# Side-chain replacements in a minibinder against a Bacteroidota helix-turn-helix protein

The target is a helix-turn-helix protein from Bacteroidota, or possibly one domain of it.

Target sequence: MKREELLRSREYWLMKIQNGIFNLTEQYIKNNNLNKTQLAVELGVTREYISDVLNGDFDDKISKLVYLSLAMNKVPVVSYIDMNECLSNDAVDGGAK

Starting minibinder: NNIKEILREKMREASGRIDSLFSEIENAEGDSPELAEKLKKTYEEILSLRKQIKALAEEEEEVEEAEEAAQ

The predicted pose of the binder on its target:
């Protein structure tokens, strides 16, 4: 699959976001020696919800993403770059933090 | 327990590799069939690991429920 086809696909960006949420949550659990039950209690959600997050299968309401982020003491930020800049490689470097 | 720890470590390593691949693809100056293939293979590895970890977690839940019922 060509680079442009990948970067225009829904699957590519969904995979990237889900992987980022997975990594953040795994690091939080490891650093705090938590288990699924303790995290579920902390967030006020079910163990099944936490299992979905940890399986990288998070695709739910934005409000739940915000709750998860804040529980981990992270501020979620959503920003957009222009697709033409993404394809031309101009904005990607400038958007890097 | 040892198998679970091995699978979780493999998952973290694969997740790190796919993060690097996203950056390489986005910063590439053109098409790279090699990077696209690596992305596909790494993603398939992650999906396989997710299934195995989920299966072990379900098995652990069944044991915990049986132990609680026995008390």
């Amino acid at each position: 699959m060509k680079r442009e086809e990948l970067l225009r696909s829904r699957e590519y960006w969904l995979m990237k976001i889900q992987n980022g949420i997975f990594n953040l949550t795994e690091q939080y659990i490891k650093n705090n020696n938590l288990n699924k039950t303790q995290l579920a209690v902390e967030l006020g959600v079910t163990r099944e919800y936490i299992s979905d997050v940890l399986n990288g299968d998070f695709d739910d309401k934005i409000s739940k993403l915000v709750y998860l982020s804040l529980a981990m003491n992270k501020v979620p930020v959503v920003s957009y770059i222009d697709m033409n800049e993404c394809l031309s490689n101009d904005a990607v470097d400038g958007g890097a933090k | 327990n040892n198998i679970k720890e091995i699978l979780r470590e493999k998952m973290r390593e694969a997740s790190g590799r796919i993060d690097s691949l996203f950056s390489e693809i986005e910063n590439a100056e053109g098409d790279s069939p090699e990077l696209a293939e690596k992305l596909k293979k790494t993603y398939e590895e992650i999906l396989s690991l997710r299934k195995q970890i989920k299966a072990l977690a379900e098995e652990e839940e069944e044991v915990e429920e049986a132990e609680e019922a026995a008390q």

All structures and outcomes here are computed rather than measured, with effects on binding judged from predicted complexes.

## Isoleucine in place of Met11, glutamine in place of Gly30, lysine in place of Tyr43

In the starting binder, our first baseline, Met11 rests on target Phe22, Gly30 grazes target Arg3, and Tyr43 lies against target Met15. This variant underperforms badly in silico.

The new residues keep those partners, but binder Ile18 loses target Met15, and binder Glu64 loses its salt bridge to target Arg47. Charged lysine may suit the greasy methionine poorly, though its effect is not isolated.

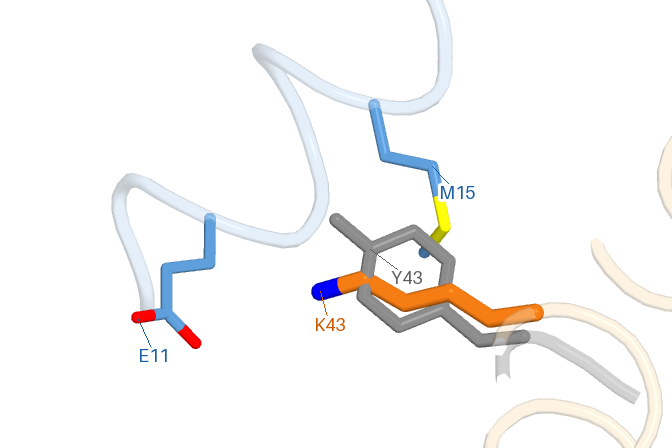
Lysine in place of Tyr43 near target Glu11 and Met15, with the old side chain gray, the new one orange and target residues blue. In every panel, a dashed line is a polar contact in that particular model; some don't hold up in repeat predictions, and the text doesn't count them.

## Asparagine in place of Ser15, isoleucine in place of Asn27, leucine in place of Ile53

On the binder's first helix, Ser15 hydrogen-bonds to target Asn19 and Asn23, and Asn27 bonds through its backbone to target Asn89. Binder Ile53 only brushes target Asn55. In silico, the combination underperforms the baseline.

Binder Asn15 still touches target Phe22 but loses the serine's hydrogen bonds, while the other two positions keep their contacts. The longer amide probably cannot match serine's geometry.

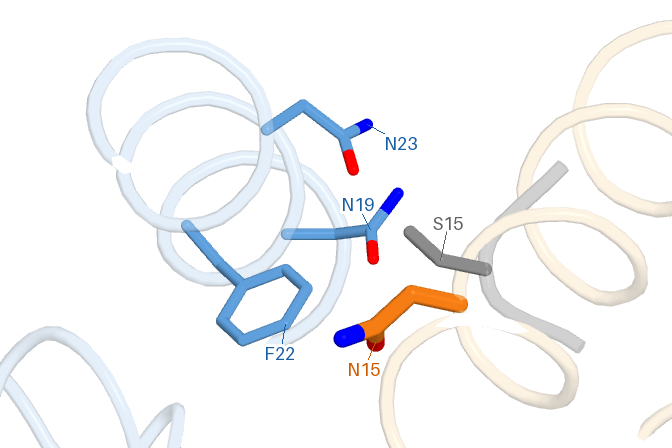
Asparagine in place of Ser15, with target Asn19, Phe22 and Asn23.

## Tyrosine in place of Glu26, valine in place of Ile46

Binder Glu26 forms a salt bridge with target Lys16, hydrogen-bonds to target Tyr12 and leans on target Trp13 and Val92. Binder Ile46 skims target Asn19. The pair underperforms by a wide margin in silico.

The tyrosine lies against target Ile81, Cys86 and Val92, and the valine has no stable partner. Giving up the glutamate's charge pairing and side-chain hydrogen bond is the likely cost.

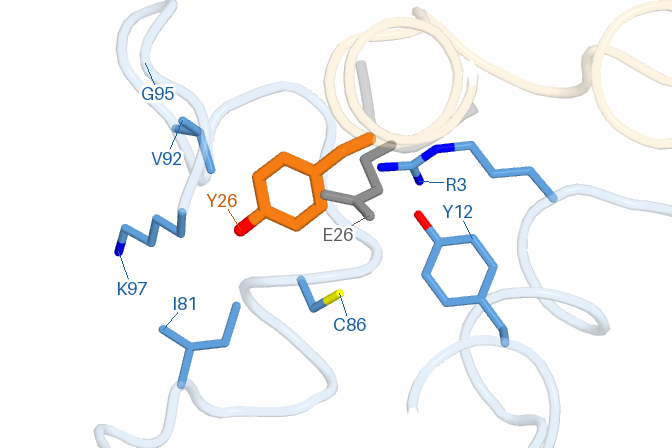
Tyrosine in place of Glu26, with target Arg3, Tyr12, Ile81, Cys86 and Val92.

## Glutamine in place of both Arg12 and Arg50

Binder Arg12 pairs with target Glu26, though it also sits near the positive target Lys30. On the binder's second helix, Arg50 hydrogen-bonds to the backbone of target Asn55 and Gly56. This variant heavily underperforms in silico.

No reliable complex is predicted, so new contacts cannot be read. Shorter, neutral glutamines plausibly weaken an anchor on each helix.

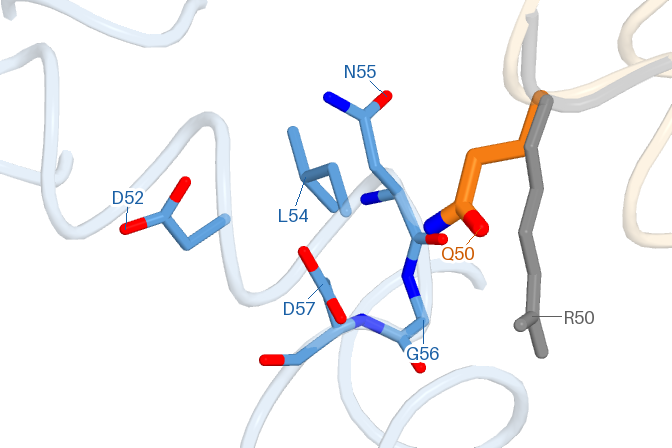
Glutamine in place of Arg50, overlaid on the baseline pose near target Leu54, Asn55, Gly56 and Asp57.

## Leucine in place of Ile18, tyrosine in place of Asp19, aspartate in place of Gly30

Binder Ile18 sits against target Met15 and Asn19, binder Asp19 hydrogen-bonds to target Asn19 and Asn23, and binder Gly30 grazes target Arg3. Together the replacements underperform in silico.

Leucine preserves the packing and the new aspartate stays peripheral, but tyrosine loses both hydrogen bonds, suggesting that a ring fits this polar spot poorly. Salt bridges to target Lys36 and Arg47 also disappear.

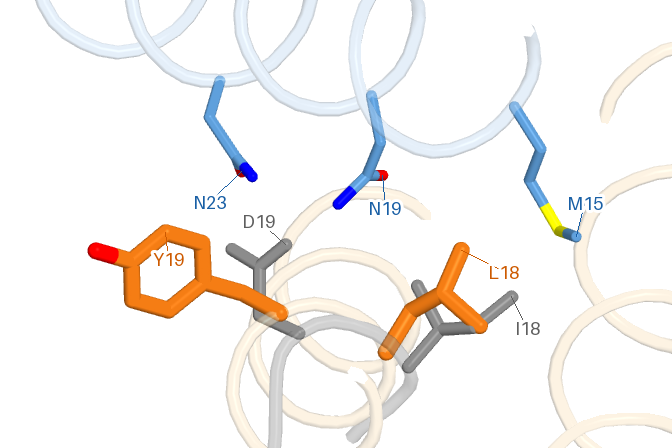
Leucine in place of Ile18 and tyrosine in place of Asp19, with target Met15, Asn19 and Asn23.

## Asparagine in place of Tyr43, histidine in place of Arg50

Binder Tyr43 covers target Met15, while binder Arg50 holds the target backbone at Asn55 and Gly56. The baseline outperforms this variant in silico.

Histidine reaches target Phe22 and keeps the bond to target Asn55, but not the one to Gly56. Asparagine still meets target Met15, although binder Ile18 no longer does. Both thinner nonpolar cover and the missing bond may contribute.

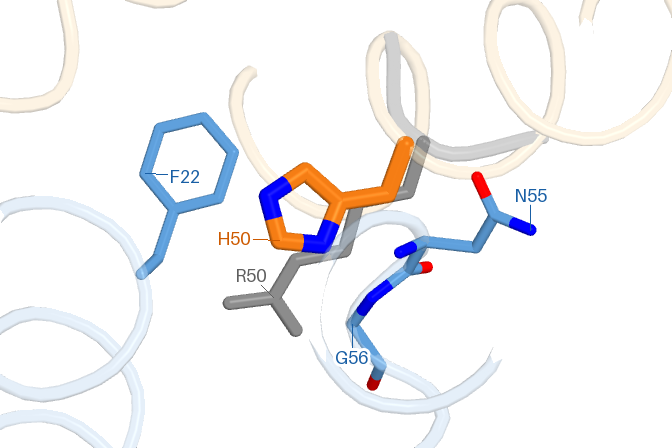
Histidine in place of Arg50, with target Phe22, Asn55 and Gly56.

## Lysine in place of Ile25, glutamine in place of Glu61

Binder Ile25 nestles against target Leu6 and Tyr12, with a backbone bond to target Arg3. Binder Glu61 pairs with target Lys36. In silico, the result severely underperforms.

The prediction gives no trustworthy placement for the binder. Putting a charge on a hydrophobic patch is the likelier problem, though glutamine also cannot form the salt bridge.

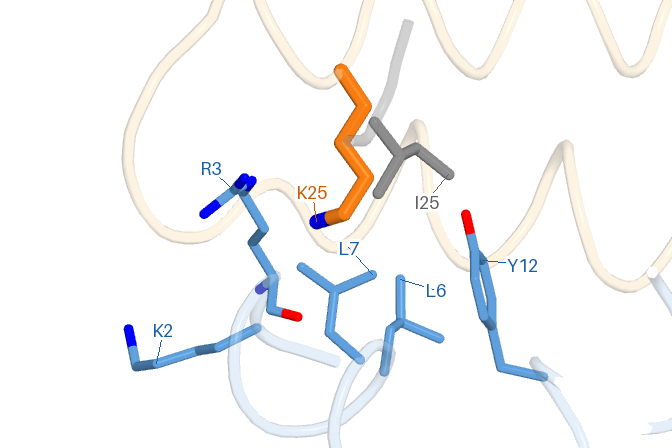
Lysine in place of Ile25, overlaid on the baseline pose near target Arg3, Leu6 and Tyr12.

## Histidine in place of Asp19, tryptophan in place of Gly30, glutamate in place of Asp31

Binder Asp19 bonds to target Asn19 and Asn23. In the binder's loop, Gly30 brushes target Arg3, while Asp31 bonds to that arginine's backbone and touches target Lys2. This set greatly underperforms in silico.

Histidine loses both asparagine bonds, as tyrosine does. Glutamate retains the aspartate's contacts and tryptophan hardly engages, but binder Ala28 loses its backbone bond to target Arg3. Replacing a flexible glycine may strain the loop.

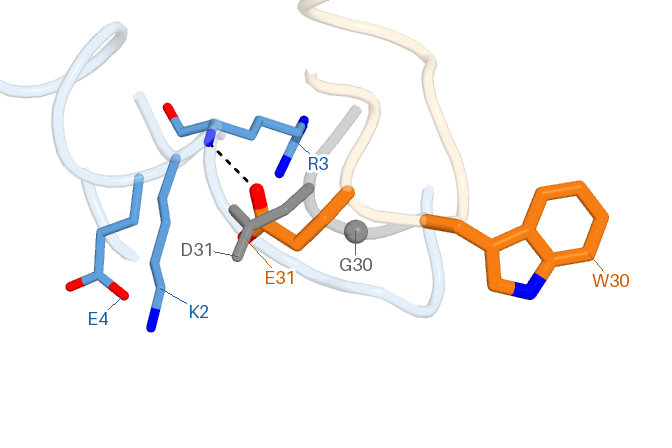
Glutamate in place of Asp31 and tryptophan in place of Gly30, with target Lys2, Arg3 and Glu4.

## Proline in place of Phe22, alanine in place of Leu39

Binder Phe22 lies across target Tyr12, Met15 and Lys16, and binder Leu39 shares the first two partners. The variant underperforms drastically in silico.

No dependable bound arrangement emerges. Both replacements remove hydrophobic bulk from one patch, and proline, lacking a backbone NH, probably disturbs the first helix too.

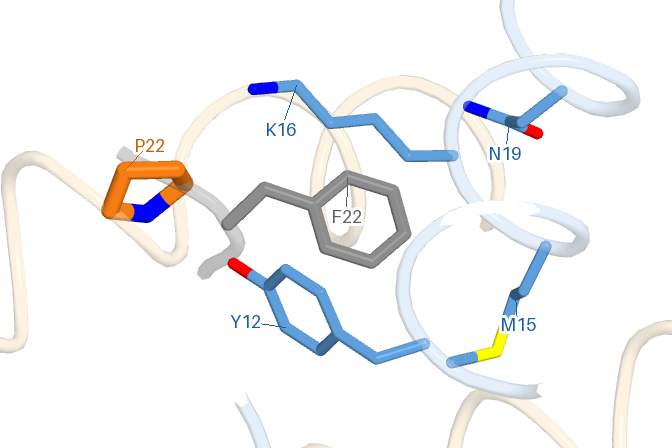
Proline in place of binder Phe22, overlaid on the baseline pose near target Tyr12, Met15 and Lys16.

## Serine in place of Asp19, tyrosine in place of Leu39

Binder Asp19 links target Asn19 and Asn23, and binder Leu39 contacts target Tyr12 and Met15. This pair outperforms in silico, and both replacements enter the baseline.

Serine keeps both hydrogen bonds, so a small polar group seems to matter more than charge. Tyrosine spans target Leu6 and Tyr12, perhaps covering that patch better. Binder Ile46 and Arg50 now reach target Met15, and the arginine bonds to target Gln18, although the salt bridge to target Lys36 is lost. Neither replacement can take sole credit.

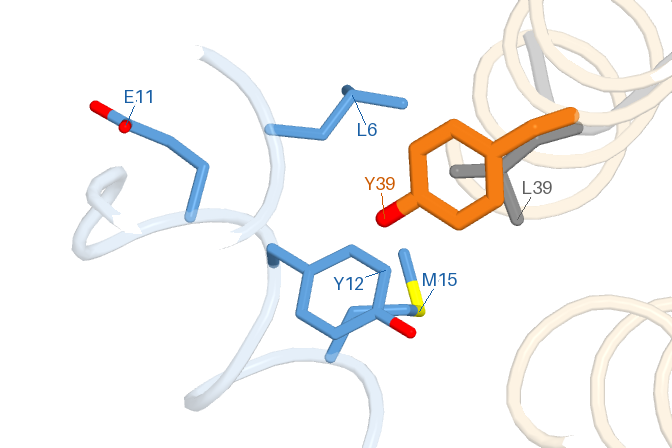
Tyrosine in place of Leu39, with target Leu6, Glu11, Tyr12 and Met15.

## Phenylalanine in place of Met11, aspartate in place of Glu26, alanine in place of Glu29

Binder Met11 touches target Phe22, binder Glu26 engages target Tyr12, Trp13 and Lys16, and binder Glu29 skims target Asn89. Against the updated baseline, the variant underperforms in silico.

Phenylalanine adds contact with target Asn55, and alanine changes little. Aspartate leaves those three glutamate partners and bonds to the backbone of target Asp93, close to its negative charge. The site apparently needs glutamate's reach as well as its charge.

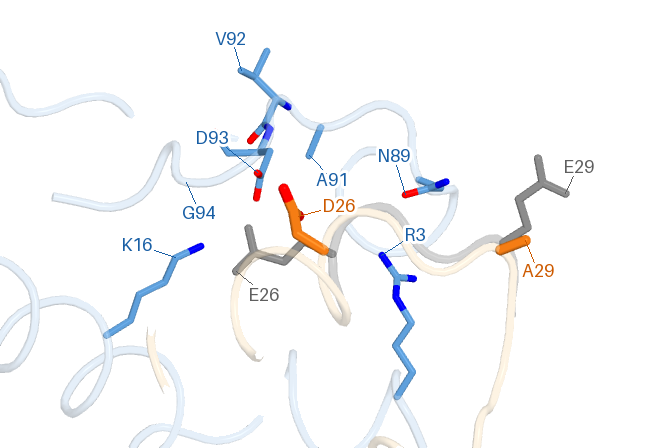
Aspartate in place of Glu26 and alanine in place of Glu29, with target Arg3, Lys16, Asn89 and Asp93.

## Serine in place of Glu29, aspartate in place of Lys40

Binder Glu29 has only a glancing contact with target Asn89, and binder Lys40 has no consistent partner. The variant roughly matches the baseline in silico and is not carried forward.

Serine makes no lasting contact, and aspartate just grazes target Met1. Both positions look peripheral.

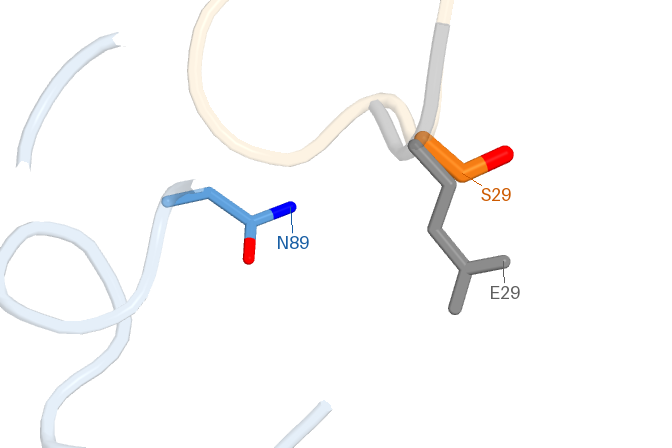
Serine in place of Glu29, with target Asn89.

## Serine in place of Asn1, leucine in place of Met11, glutamate in place of Ala57

Of these binder residues, only Met11 has a regular partner, target Phe22. In silico, the trio outperforms the baseline and replaces it.

Leucine touches target Phe22 and Asn55, glutamate forms a salt bridge with target Lys36, and serine stays uninvolved. Binder Arg8 and Arg50 gain bonds to the backbone of target Leu54 and Asn55, respectively. The charge pair and broader packing may both help, but their contributions cannot be separated.

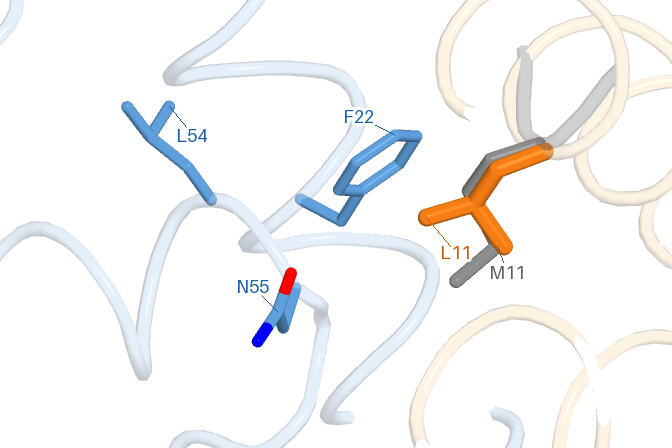
Leucine in place of Met11, with target Phe22, Leu54 and Asn55.

## Threonine in place of Asn27, arginine in place of Asp31

Binder Asn27 makes a backbone bond to target Asn89, while binder Asp31 touches target Lys2 and bonds to the backbone of target Arg3. These replacements underperform in silico.

Threonine keeps the backbone bond, but arginine disengages, and binder Ile53 slips off target Asn55. A positive side chain is probably unwelcome beside the target's lysine and arginine.

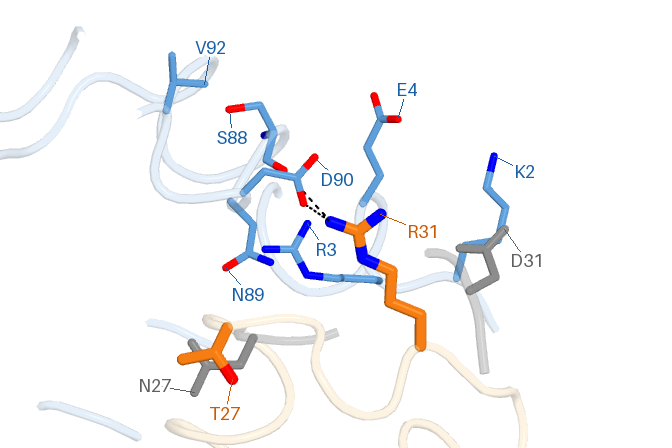
Threonine in place of Asn27 and arginine in place of Asp31, with target Lys2, Arg3 and Asn89.

## Glutamate in place of Phe22, leucine in place of Asn27, glycine in place of Tyr39

Binder Phe22 and Tyr39 together cover target Leu6, Tyr12, Met15 and Lys16, and binder Asn27 bonds to target Asn89. Here the variant underperforms sharply in silico.

The modelled complex is too uncertain to assign contacts. Removing both rings likely dismantles the hydrophobic center, echoing the proline and alanine replacements at these positions.

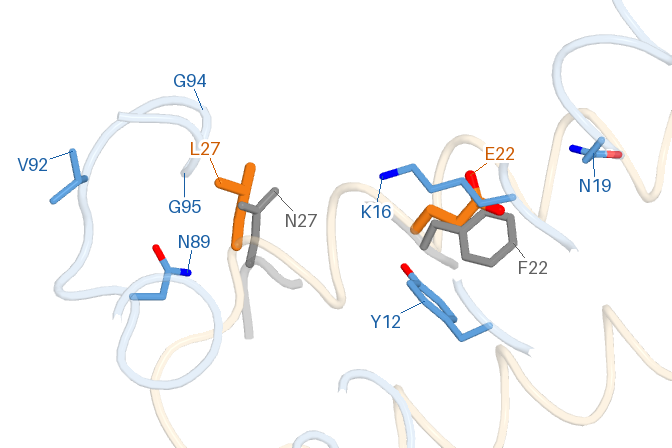
Glutamate in place of binder Phe22 and leucine in place of Asn27, with target Tyr12, Lys16, Asn19 and Asn89.

## Leucine in place of Tyr43, alanine in place of both Leu47 and Arg50

All three binder residues meet target Met15, Leu47 only faintly, and Arg50 also bonds to target Gln18, Asn55 and Gly56. In silico, this combination underperforms the baseline.

Leucine stays on target Met15, binder Ala47 loses touch, and binder Ala50 merely rests on target Asn55, which binder Leu11 and Ile53 no longer cover. The lost arginine hydrogen bonds are the simplest explanation.

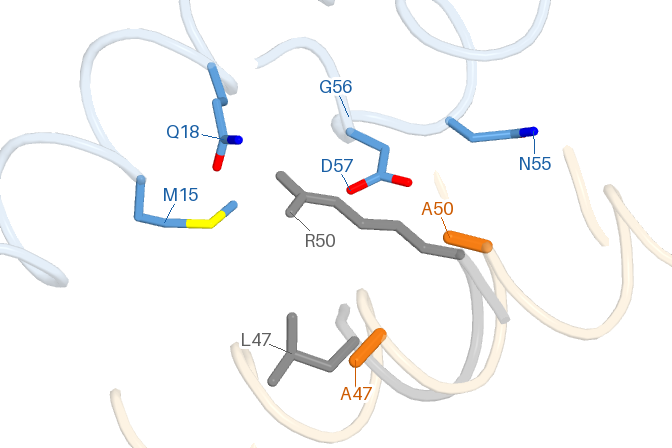
Alanine in place of Arg50 and Leu47, with target Met15, Gln18, Asn55 and Gly56.

## What the predictions favor against this target

The best design carries Ser1, Leu11, Ser19, Tyr39 and Glu57. It far outperforms the starting binder in silico, and its interface is predicted with confidence.

Final sequence: SNIKEILREKLREASGRISSLFSEIENAEGDSPELAEKYKKTYEEILSLRKQIKALEEEEEEVEEAEEAAQ

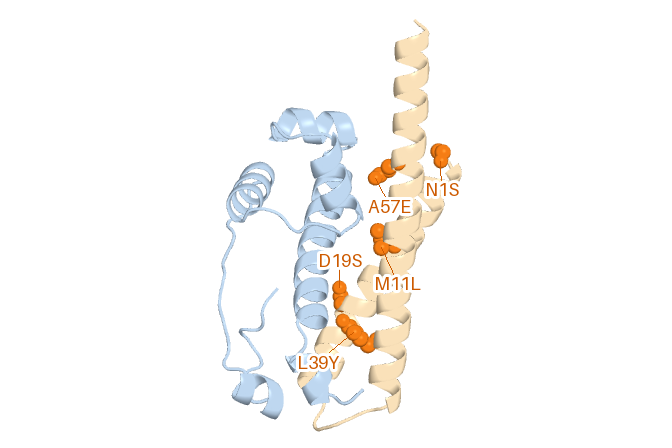
The whole final complex, target pale blue and binder pale orange, with side chains that differ from the start as orange spheres.

Because every variant combines replacements, the preferences at single positions are inferences. The predictions favor hydrophobic cover over target Leu6, Tyr12 and Met15, with aromatic rings at binder positions 22, 39 and 43 and isoleucines retained at 18, 25 and 46. Leucine at binder position 11 suits target Phe22 and Asn55.

Around that center, polar groups need a suitable length. Small serines at binder positions 15 and 19 fit target Asn19 and Asn23, while the longer binder Glu26 reaches target Tyr12 and Lys16. Binder Arg50 bonds to target Gln18 and the target backbone at Asn55 and Gly56. Complementary charges complete the interface: binder Arg8 and Arg12 face target Glu26, binder Asp31 sits by target Lys2 and Arg3, and binder Glu57 and Glu64 pair with target Lys36 and Arg47.

For predicted binding, avoid charging or shrinking the binder's hydrophobic center, putting proline in its first helix, enlarging positions 15 or 19, shortening or enlarging Glu26, removing the arginines at 12 and 50, or making position 31 positive.